The target is the Vibrio twitching motility protein PilT, or possibly one domain of it: MNTAQDELMGFVIMAKSEAVFRNSPTYLHFRDLANVNPDERCIVLSLSDSITDCTTNVIYTLHGRVFDGLTLEQTYPQNVIEIDPVSGWPSLSHSTFDGESNSELFKLFAEADQKVAFKMHITGRVSFCGIGGNWYGVHTCE

The starting design is a 69-residue minibinder: DKEYRERVDYILENYPIAQEFRDIDGNLNEIYLISDDAYLLVRIDKDDPDRKIYLLWDDNGKLVFKLEQ

Predicted structure:
Amino acid sequence: MNTAQDELMGFVIMAKSEAVFRNSPTYLHFRDLANVNPDERCIVLSLSDSITDCTTNVIYTLHGRVFDGLTLEQTYPQNVIEIDPVSGWPSLSHSTFDGESNSELFKLFAEADQKVAFKMHITGRVSFCGIGGNWYGVHTCE
Amino acid sequence: DKEYRERVDYILENYPIAQEFRDIDGNLNEIYLISDDAYLLVRIDKDDPDRKIYLLWDDNGKLVFKLEQ
């Protein structure tokens, strides 16, 4: 769990930074996250809003083996998030308006009654919270 | 400018590298975590370790400094 959280945080930081470095939109892709086969699932960063697999024409790949021992449940309704080249901020499909604007991207768990939500704020800041408890040392979700 | 360069120097001297990544071009990227939204990224050229690019993000998630050294 903690290794997967660190890998996700670093990947998002790199995604924001690549958009700025290249002065071009970058696209964060979710590919088949619920697949139990780690070779069939990934998260990728690309210059294109469309990908064919986890390795072709991508900038970075977070391979599905990073999540070994975990189940992923995608919550975010699209498989692609555009990252703005000026701000490095993601274009999220929805947000709250109460000063804390974030979207749940997916859940991670080893045990189905101890799920962790992975969330992204409108600035691209990522965080983790435990659904129904403070599992794995993260605070309980609100 | 000089204020942001001093902030970058302070970060490099006082914070550990939180993560390192090789980019697709082979450059080393070092990430320094300052706060929830604030971080420094240093991109080190694969062929010249003295050639670096710095990106600094503030506590509001705004990019406030970009420097190629």
């Amino acid at each position: 769990m903690n290794t997967a959280q660190d890998e996700l945080m670093g990947f998002v930081i790199m995604a924001k930074s690549e958009a700025v470095f290249r002065n071009s939109p970058t696209y964060l892709h979710f590919r088949d996250l619920a697949n139990v086969n780690p070779d069939e699932r990934c998260i990728v960063l690309s210059l294109s809003d469309s990908i064919t697999d986890c390795t072709t024409n991508v900038i970075y790949t977070l391979h599905g083996r990073v999540f070994d021992g975990l189940t992923l449940e995608q919550t975010y309704p699209q498989n692609v998030i555009e990252i703005d080249p000026v701000s490095g901020w993601p274009s999220l499909s929805h947000s709250t308006f109460d000063g804390e604007s974030n979207s749940e991207l997916f859940k991670l768990f080893a045990e189905a009654d101890q799920k962790v939500a992975f969330k992204m704020h409108i600035t691209g800041r990522v965080s983790f919270c435990g659904i129904g408890g403070n599992w794995y040392g993260v605070h309980t979700c609100e | 400018d000089k204020e942001y360069r001093e902030r970058v120097d302070y970060i490099l001297e006082n914070y550990p590298i939180a993560q390192e990544f090789r980019d697709i071009d082979g450059n080393l990227n070092e990430i320094y975590l300052i706060s929830d939204d604030a971080y420094l990224l240093v991109r080190i050229d694969k062929d010249d370790p003295d050639r670096k690019i710095y990106l600094l993000w503030d506590d509001n998630g705004k990019l406030v400094f970009k420097l190629e050294q």

The site centres on a target helix running through Gly10, Ile13, Met14, Lys16, Ser17, Glu18, Val20, Phe21 and Arg22. Around it lie Val58 to Tyr60, a loop from Val86 to Trp89, and Thr123 and Arg125. All structures and effects here come from comparing computed models, and none is measured. Each mutant is built on the reference, the best design so far, and judged against it.

## Mutant 1: Trp57Phe

Trp57, on the binder's fourth strand, rests against the target's Lys16, Val20, Ser87 and Gly88. When Trp57Phe is introduced, predicted binding is greatly weakened. The model can no longer place the binder with confidence, perhaps because the smaller ring spans the helix and loop less well.

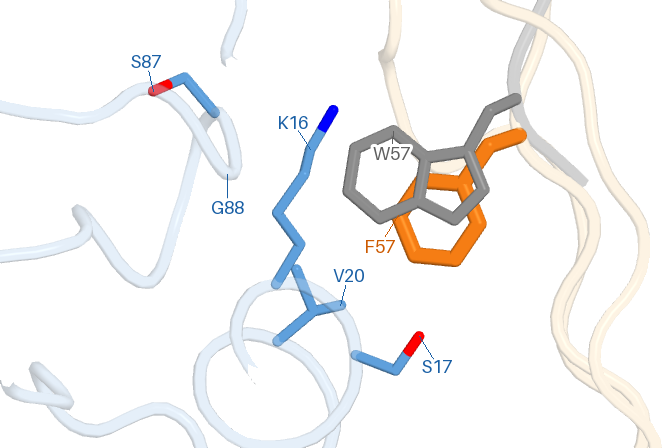
Trp57Phe near the target's Lys16, Val20, Ser87 and Gly88, with the old side chain gray, the new one orange and target residues blue. Dashes in these pictures mark polar contacts in a single prediction; only those that persist from model to model count as bonds in the text.

## Mutant 2: Arg7Ile, Asp37Glu, Leu41Asn and Trp57Phe

Trp57Phe returns with three other substitutions. The binder's helical Arg7 has no steady target contact, its loop residue Asp37 hydrogen-bonds to the target's Thr123 and forms a salt bridge with Arg125, and its third-strand Leu41 touches the target's Phe21. The short version: likely better binding. All four substitutions enter the reference.

Glu37 keeps the old interactions and also packs against Thr123. Asn41 stays on Phe21 and adds a hydrogen bond to the target's Ser17. Ile7 makes no steady contact, and Phe57 only grazes the target. No single substitution can take the credit, but the effect of Phe57 evidently depends on its company.

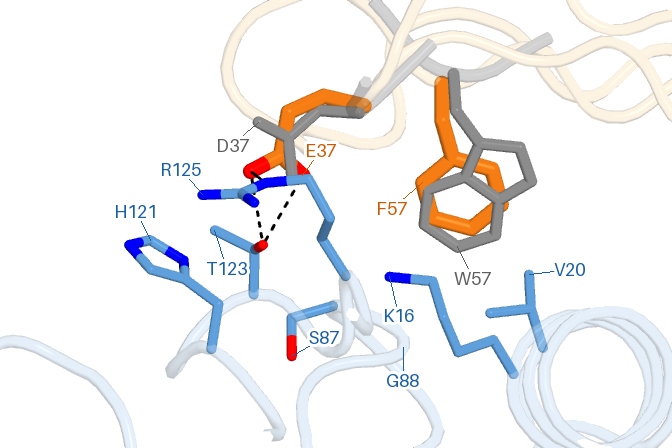
Trp57Phe and Asp37Glu, with the target's Lys16, Val20, Ser87, Thr123 and Arg125.

## Mutant 3: Phe21Met

The binder has its own Phe21, on the first strand, lying against the target's Met14 and Tyr60. If Phe21Met is introduced, binding is expected to weaken sharply. No reliable bound structure emerges. Methionine is hydrophobic too, but its flexible chain may be a poor replacement for a flat, rigid ring.

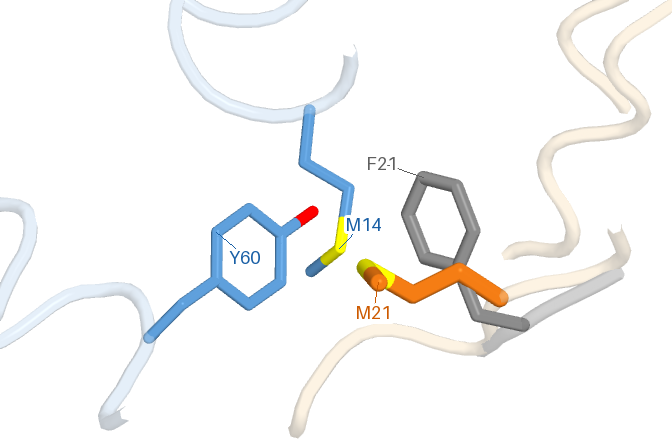
Phe21Met laid onto the earlier design's pose, beside the target's Met14 and Tyr60.

## Mutant 4: Phe21Tyr

The same binder ring, still against the target's Met14 and Tyr60, now receives a hydroxyl. With Phe21Tyr, predicted binding improves, and this mutant becomes the reference. Tyr21 preserves the packing and adds a hydrogen bond to the target's Glu18, which may help. Elsewhere, the binder's Phe57 gains contact with the target's Gly88.

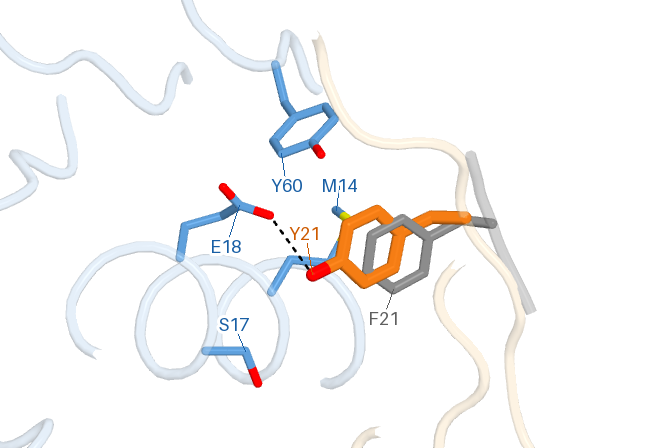
Phe21Tyr with the target's Met14, Ser17, Glu18 and Tyr60.

## Mutant 5: Leu33Glu

Leu33, on the binder's second strand, only brushes the target's Ile13. Leu33Glu gives a predicted affinity that is compromised. Glutamate brushes Ile13 just as lightly, so the contacts do not explain the loss. One possibility is the cost of shielding a charge from water beside a hydrophobic side chain.

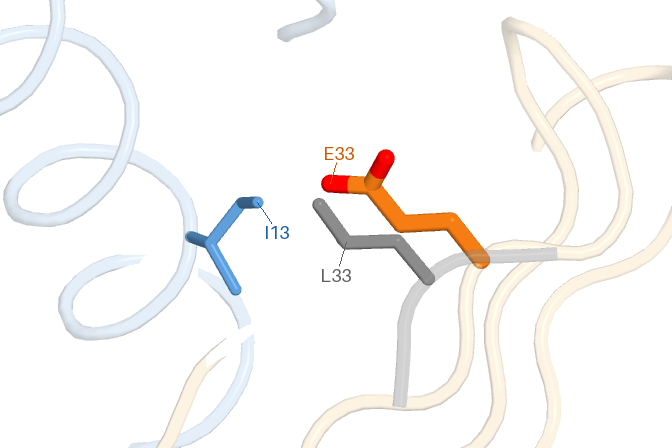
Leu33Glu beside the target's Ile13.

## Mutant 6: Leu63Ala

Leu63 sits in a binder loop and leans on the target's Val20. When Leu63Ala is introduced, modelled binding is improved, and the substitution is carried forward.

Ala63 still reaches Val20, and its backbone now hydrogen-bonds to that of the target's Ser87. The binder's Asn60 gains a backbone hydrogen bond to Trp89, while Phe57 trades Gly88 for the target's Ser17 and Val20. Removing leucine seems to let this region settle differently, enough to outweigh the loss of the bond from binder Tyr21 to Glu18.

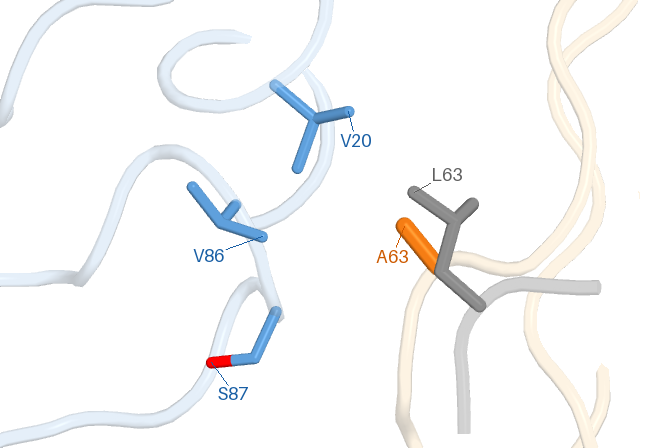
Leu63Ala with the target's Val20, Val86 and Ser87.

## Mutant 7: Gln19Val

Gln19, on the binder's first strand, hydrogen-bonds to the backbone of the target's Gly10. The short version for Gln19Val: likely much worse binding. Valine makes only glancing contact with Gly10. Glycine leaves the helix backbone exposed, and a short, nonpolar side chain cannot hydrogen-bond to it, which probably accounts for the drop.

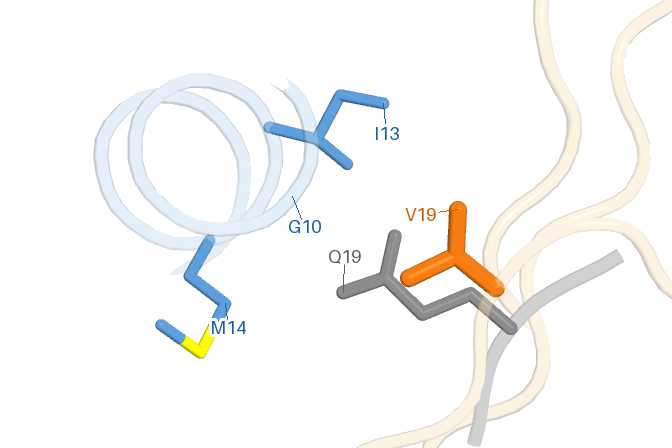
Gln19Val near the target's Gly10, Ile13 and Met14.

## Mutant 8: Asp36Pro

The binder's loop residue Asp36 has only slight contact with the target's Arg125. If Asp36Pro is introduced, binding should stay about the same, according to the model, so the reference stands. Proline packs against Arg125, but the neighbouring Glu37 loses its hydrogen bond to the target's Thr123. The two changes may cancel.

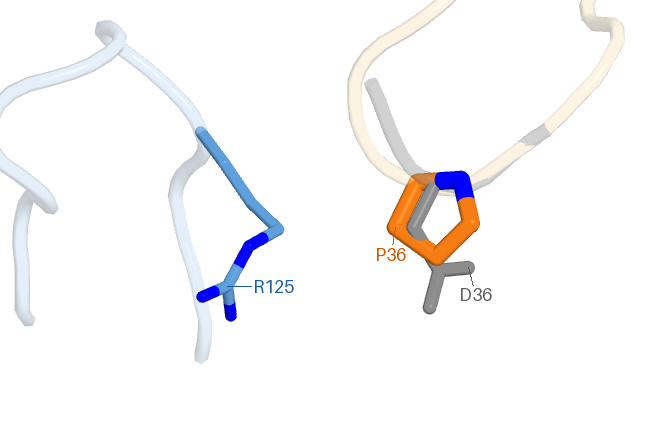
Asp36Pro beside the target's Arg125.

## Mutant 9: Arg43Trp

Arg43, on the binder's third strand, forms a salt bridge with the target's Glu18 and lies against the target's Phe21. With Arg43Trp, predicted binding declines.

Tryptophan keeps the packing but cannot pair charges, and the binder's acidic Asp23 ends up close to Glu18. New hydrogen bonds from the binder's Tyr21 to Glu18 and from its Arg22 to Tyr60 do not compensate. The positive charge is probably what is missed.

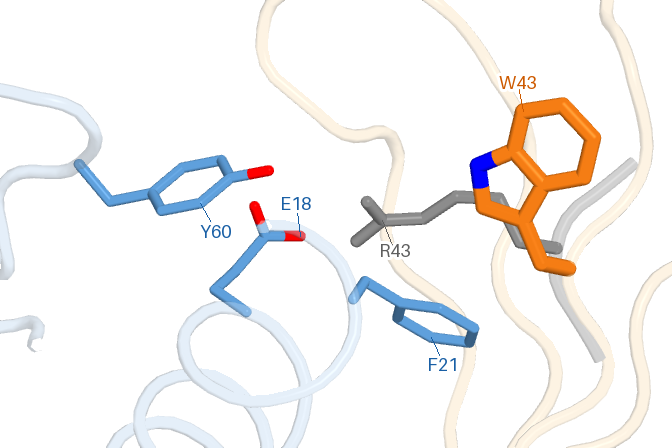
Arg43Trp with the target's Glu18, Phe21 and Tyr60.

## Mutant 10: Ala63Ile

The binder's Ala63 touches the target's Val20 and shares a backbone hydrogen bond with Ser87. Ala63Ile gives a computed affinity that is conserved, and alanine stays.

Isoleucine packs on both residues but loses that bond, and binder Phe57 loses its packing on the target helix. Meanwhile, the binder's Tyr21 and Arg22 gain hydrogen bonds to the target's Glu18 and Tyr60. Since isoleucine is as large as leucine, the earlier gain from alanine seems to involve shape rather than size alone.

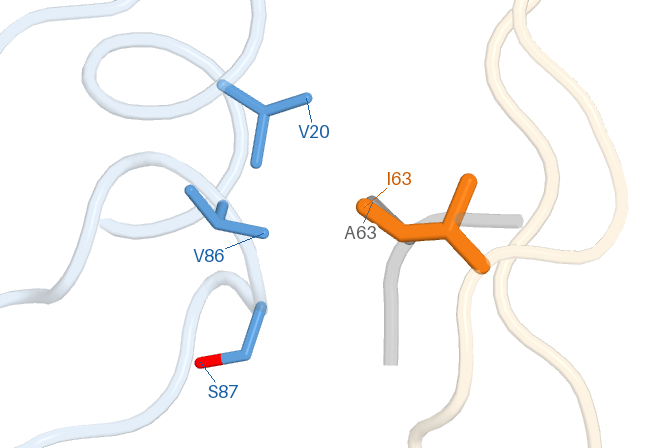
Ala63Ile with the target's Val20, Val86 and Ser87.

## Mutant 11: Phe57Tyr

In the reference, binder Phe57 nestles against the target's Lys16, Ser17 and Val20. When Phe57Tyr is introduced, predicted binding is severely weakened. The model finds no convincing placement for the binder. Size alone is an unlikely cause, since the starting design holds tryptophan here, but a hydroxyl at the ring's tip may lack room or a partner.

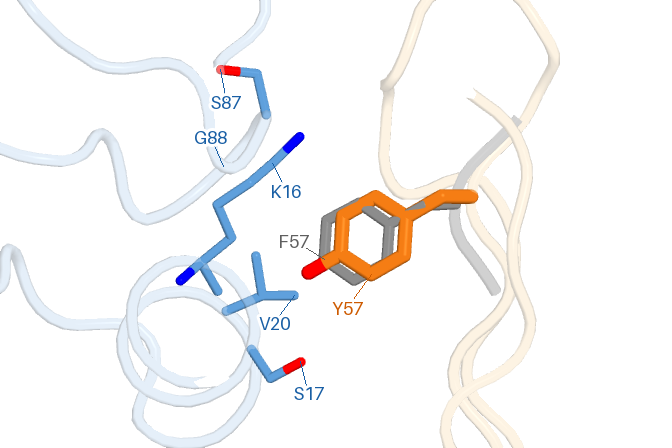
Phe57Tyr among the target's Lys16, Ser17, Val20, Ser87 and Gly88.

## Mutant 12: Lys66Leu

Lys66, on the binder's fifth strand, hydrogen-bonds to the backbone of the target's Phe21. The short version for Lys66Leu: likely no change in binding, so lysine stays. Leucine gives up the bond and packs against Phe21 instead. Either the exchange is even or the bond contributes little.

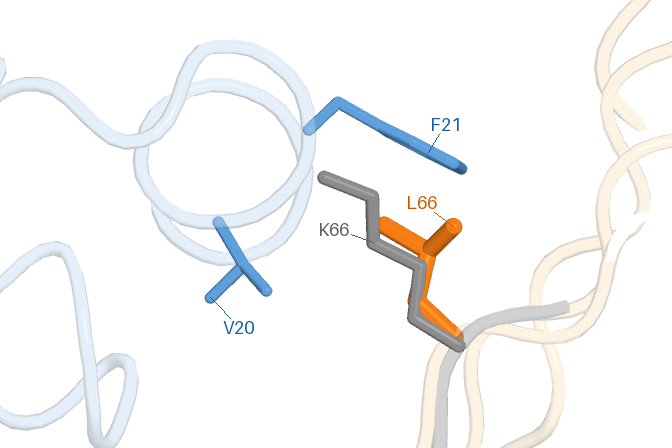
Lys66Leu beside the target's Val20 and Phe21.

## Mutant 13: Arg43Met

Binder Arg43, which pairs with the target's Glu18 and covers its Phe21, is now exchanged for a slender, neutral side chain. If Arg43Met is introduced, binding is predicted to weaken. As with tryptophan, the packing survives, the salt bridge goes and binder Asp23 sits near Glu18. The same result from such different shapes points to the charge.

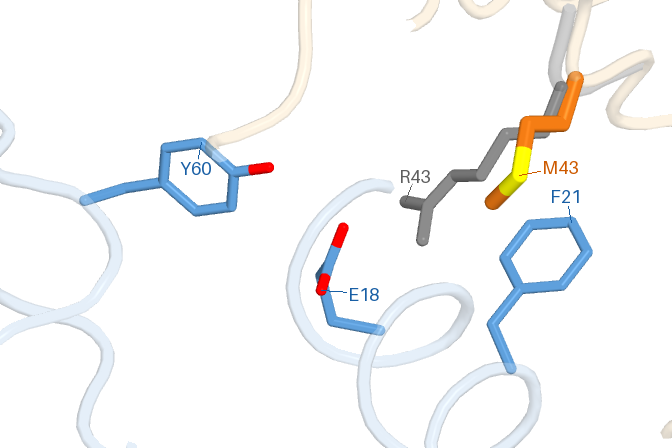
Arg43Met with the target's Glu18, Phe21 and Tyr60.

## Mutant 14: Asp23Ile

Asp23, on the binder's first strand, just skims the target's Tyr60. With Asp23Ile, modelled binding declines. Isoleucine makes new hydrophobic contacts with the target's Met14 and Ile59, which might look favorable. The binder's Lys66 loses its hydrogen bond, but that bond seemed dispensable in Lys66Leu, so the contacts offer no clear explanation.

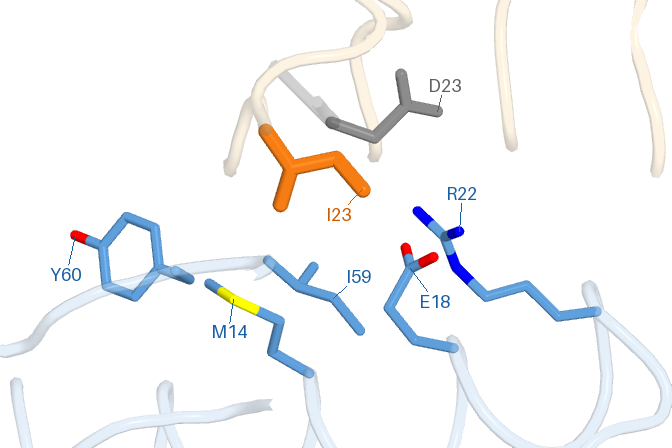
Asp23Ile near the target's Met14, Glu18, Ile59 and Tyr60.

## Mutant 15: Tyr21Phe

This substitution reverses an earlier one at binder position 21, where tyrosine now rests on the target's Met14. Tyr21Phe gives a predicted affinity that is conserved, and the reference keeps tyrosine. Phenylalanine packs on Met14 as well. The hydroxyl has no bond to Glu18 in the current reference, which may be why removing it costs so little.

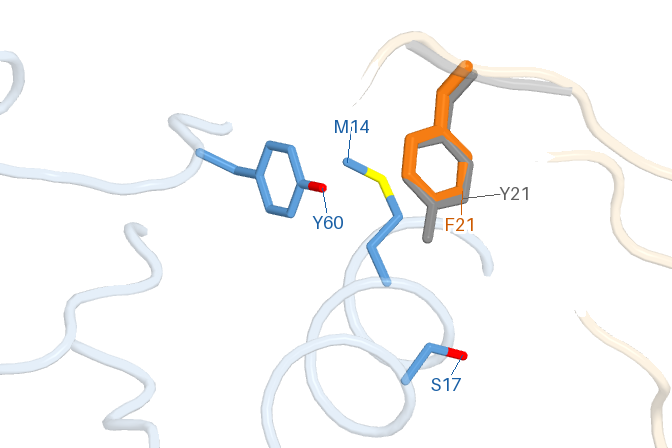
Tyr21Phe with the target's Met14, Ser17 and Tyr60.

## Mutant 16: Leu55Asn

Leu55, on the binder's fourth strand, fits against the target's Ser17, Val20 and Phe21. When Leu55Asn is introduced, computed binding is drastically weakened. The bound arrangement becomes uncertain. Asparagine is close to leucine in size, but its polar amide is probably ill suited to the hydrophobic patch formed by Val20 and Phe21.

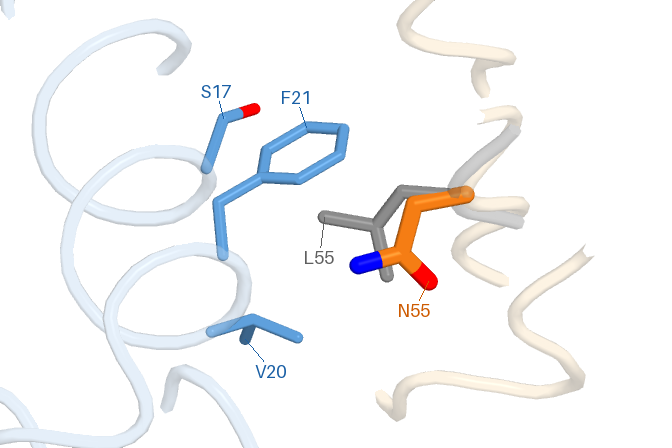
Leu55Asn against the target's Ser17, Val20 and Phe21.

## Mutant 17: Asp23Glu

Binder Asp23, in light contact with the target's Tyr60, is lengthened by one carbon. The short version for Asp23Glu: likely worse binding. Glutamate brings its negative charge close to the target's Glu18, where repulsion is plausible. That cannot explain the isoleucine result, so this position may also prefer a compact side chain.

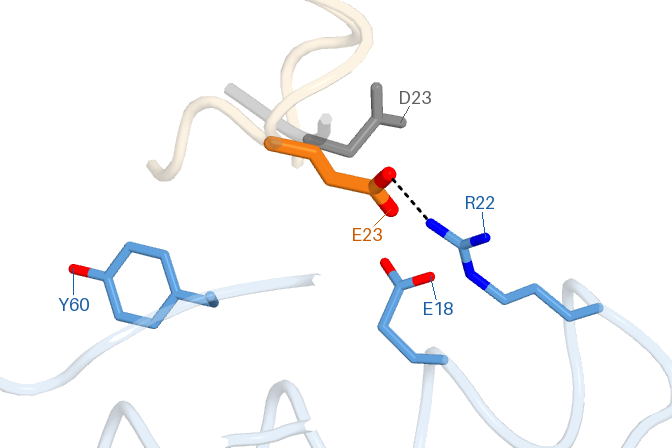
Asp23Glu near the target's Glu18, Arg22 and Tyr60.

## Mutant 18: Ile31Val

Ile31, on the binder's second strand, sits against the target's Ile13. If Ile31Val is introduced, binding is expected to improve, and this mutant becomes the reference. Valine keeps the Ile13 contact, while the binder's Asn41 gains packing on the target's Ser17 and Lys66 loses its bond to the target's Phe21. A smaller side chain may let the sheet sit more snugly on the helix.

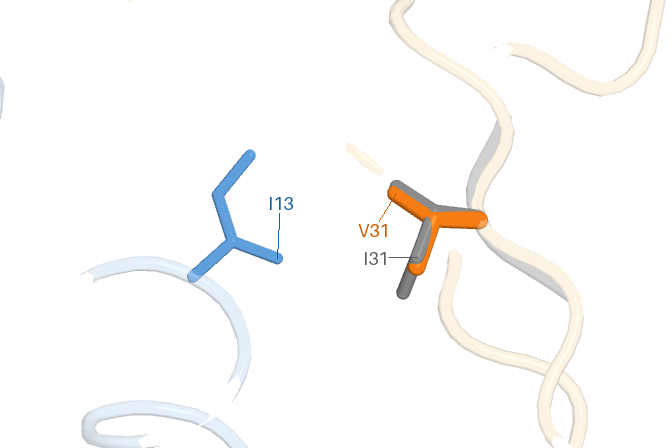
Ile31Val beside the target's Ile13.

## The final design

The best design overall is the Ile31Val mutant: DKEYREIVDYILENYPIAQEYRDIDGNLNEVYLISDEAYLNVRIDKDDPDRKIYLLFDDNGKAVFKLEQ

It carries Arg7Ile, Phe21Tyr, Ile31Val, Asp37Glu, Leu41Asn, Trp57Phe and Leu63Ala. Its modelled interface is confident, and it is predicted to bind far better than the starting design.

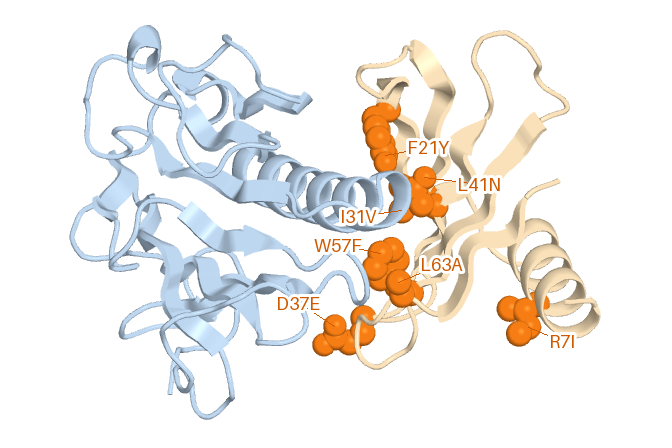
The final complex, with the target pale blue, the binder pale orange and the side chains that differ from the start as orange spheres.

## What this target wants

The predictions favor a binder sheet that covers the target helix with well-fitted hydrophobic side chains. That means leucine at binder position 55 over the target's Val20 and Phe21, an aromatic ring at 21 over Met14, and valine at 31 over Ile13. Phenylalanine at 57 works in the final setting, though it is disfavored as a lone change to the start. Alanine or isoleucine suits position 63, beside the target's Val20 and Ser87.

The favored polar residues have specific partners on the target: binder Gln19 reaches the backbone of Gly10, and Arg43 pairs with Glu18. Asn41 on Ser17 and Glu37 on Thr123 and Arg125 fit the same pattern, though neither is tested alone. Binder positions 36 and 66 tolerate the substitutions tried.

The models argue against removing the ring at binder position 21, the hydrogen bond at 19 or the charge at 43. They also disfavor asparagine at 55, tyrosine at 57, glutamate at 33, and isoleucine or glutamate at 23.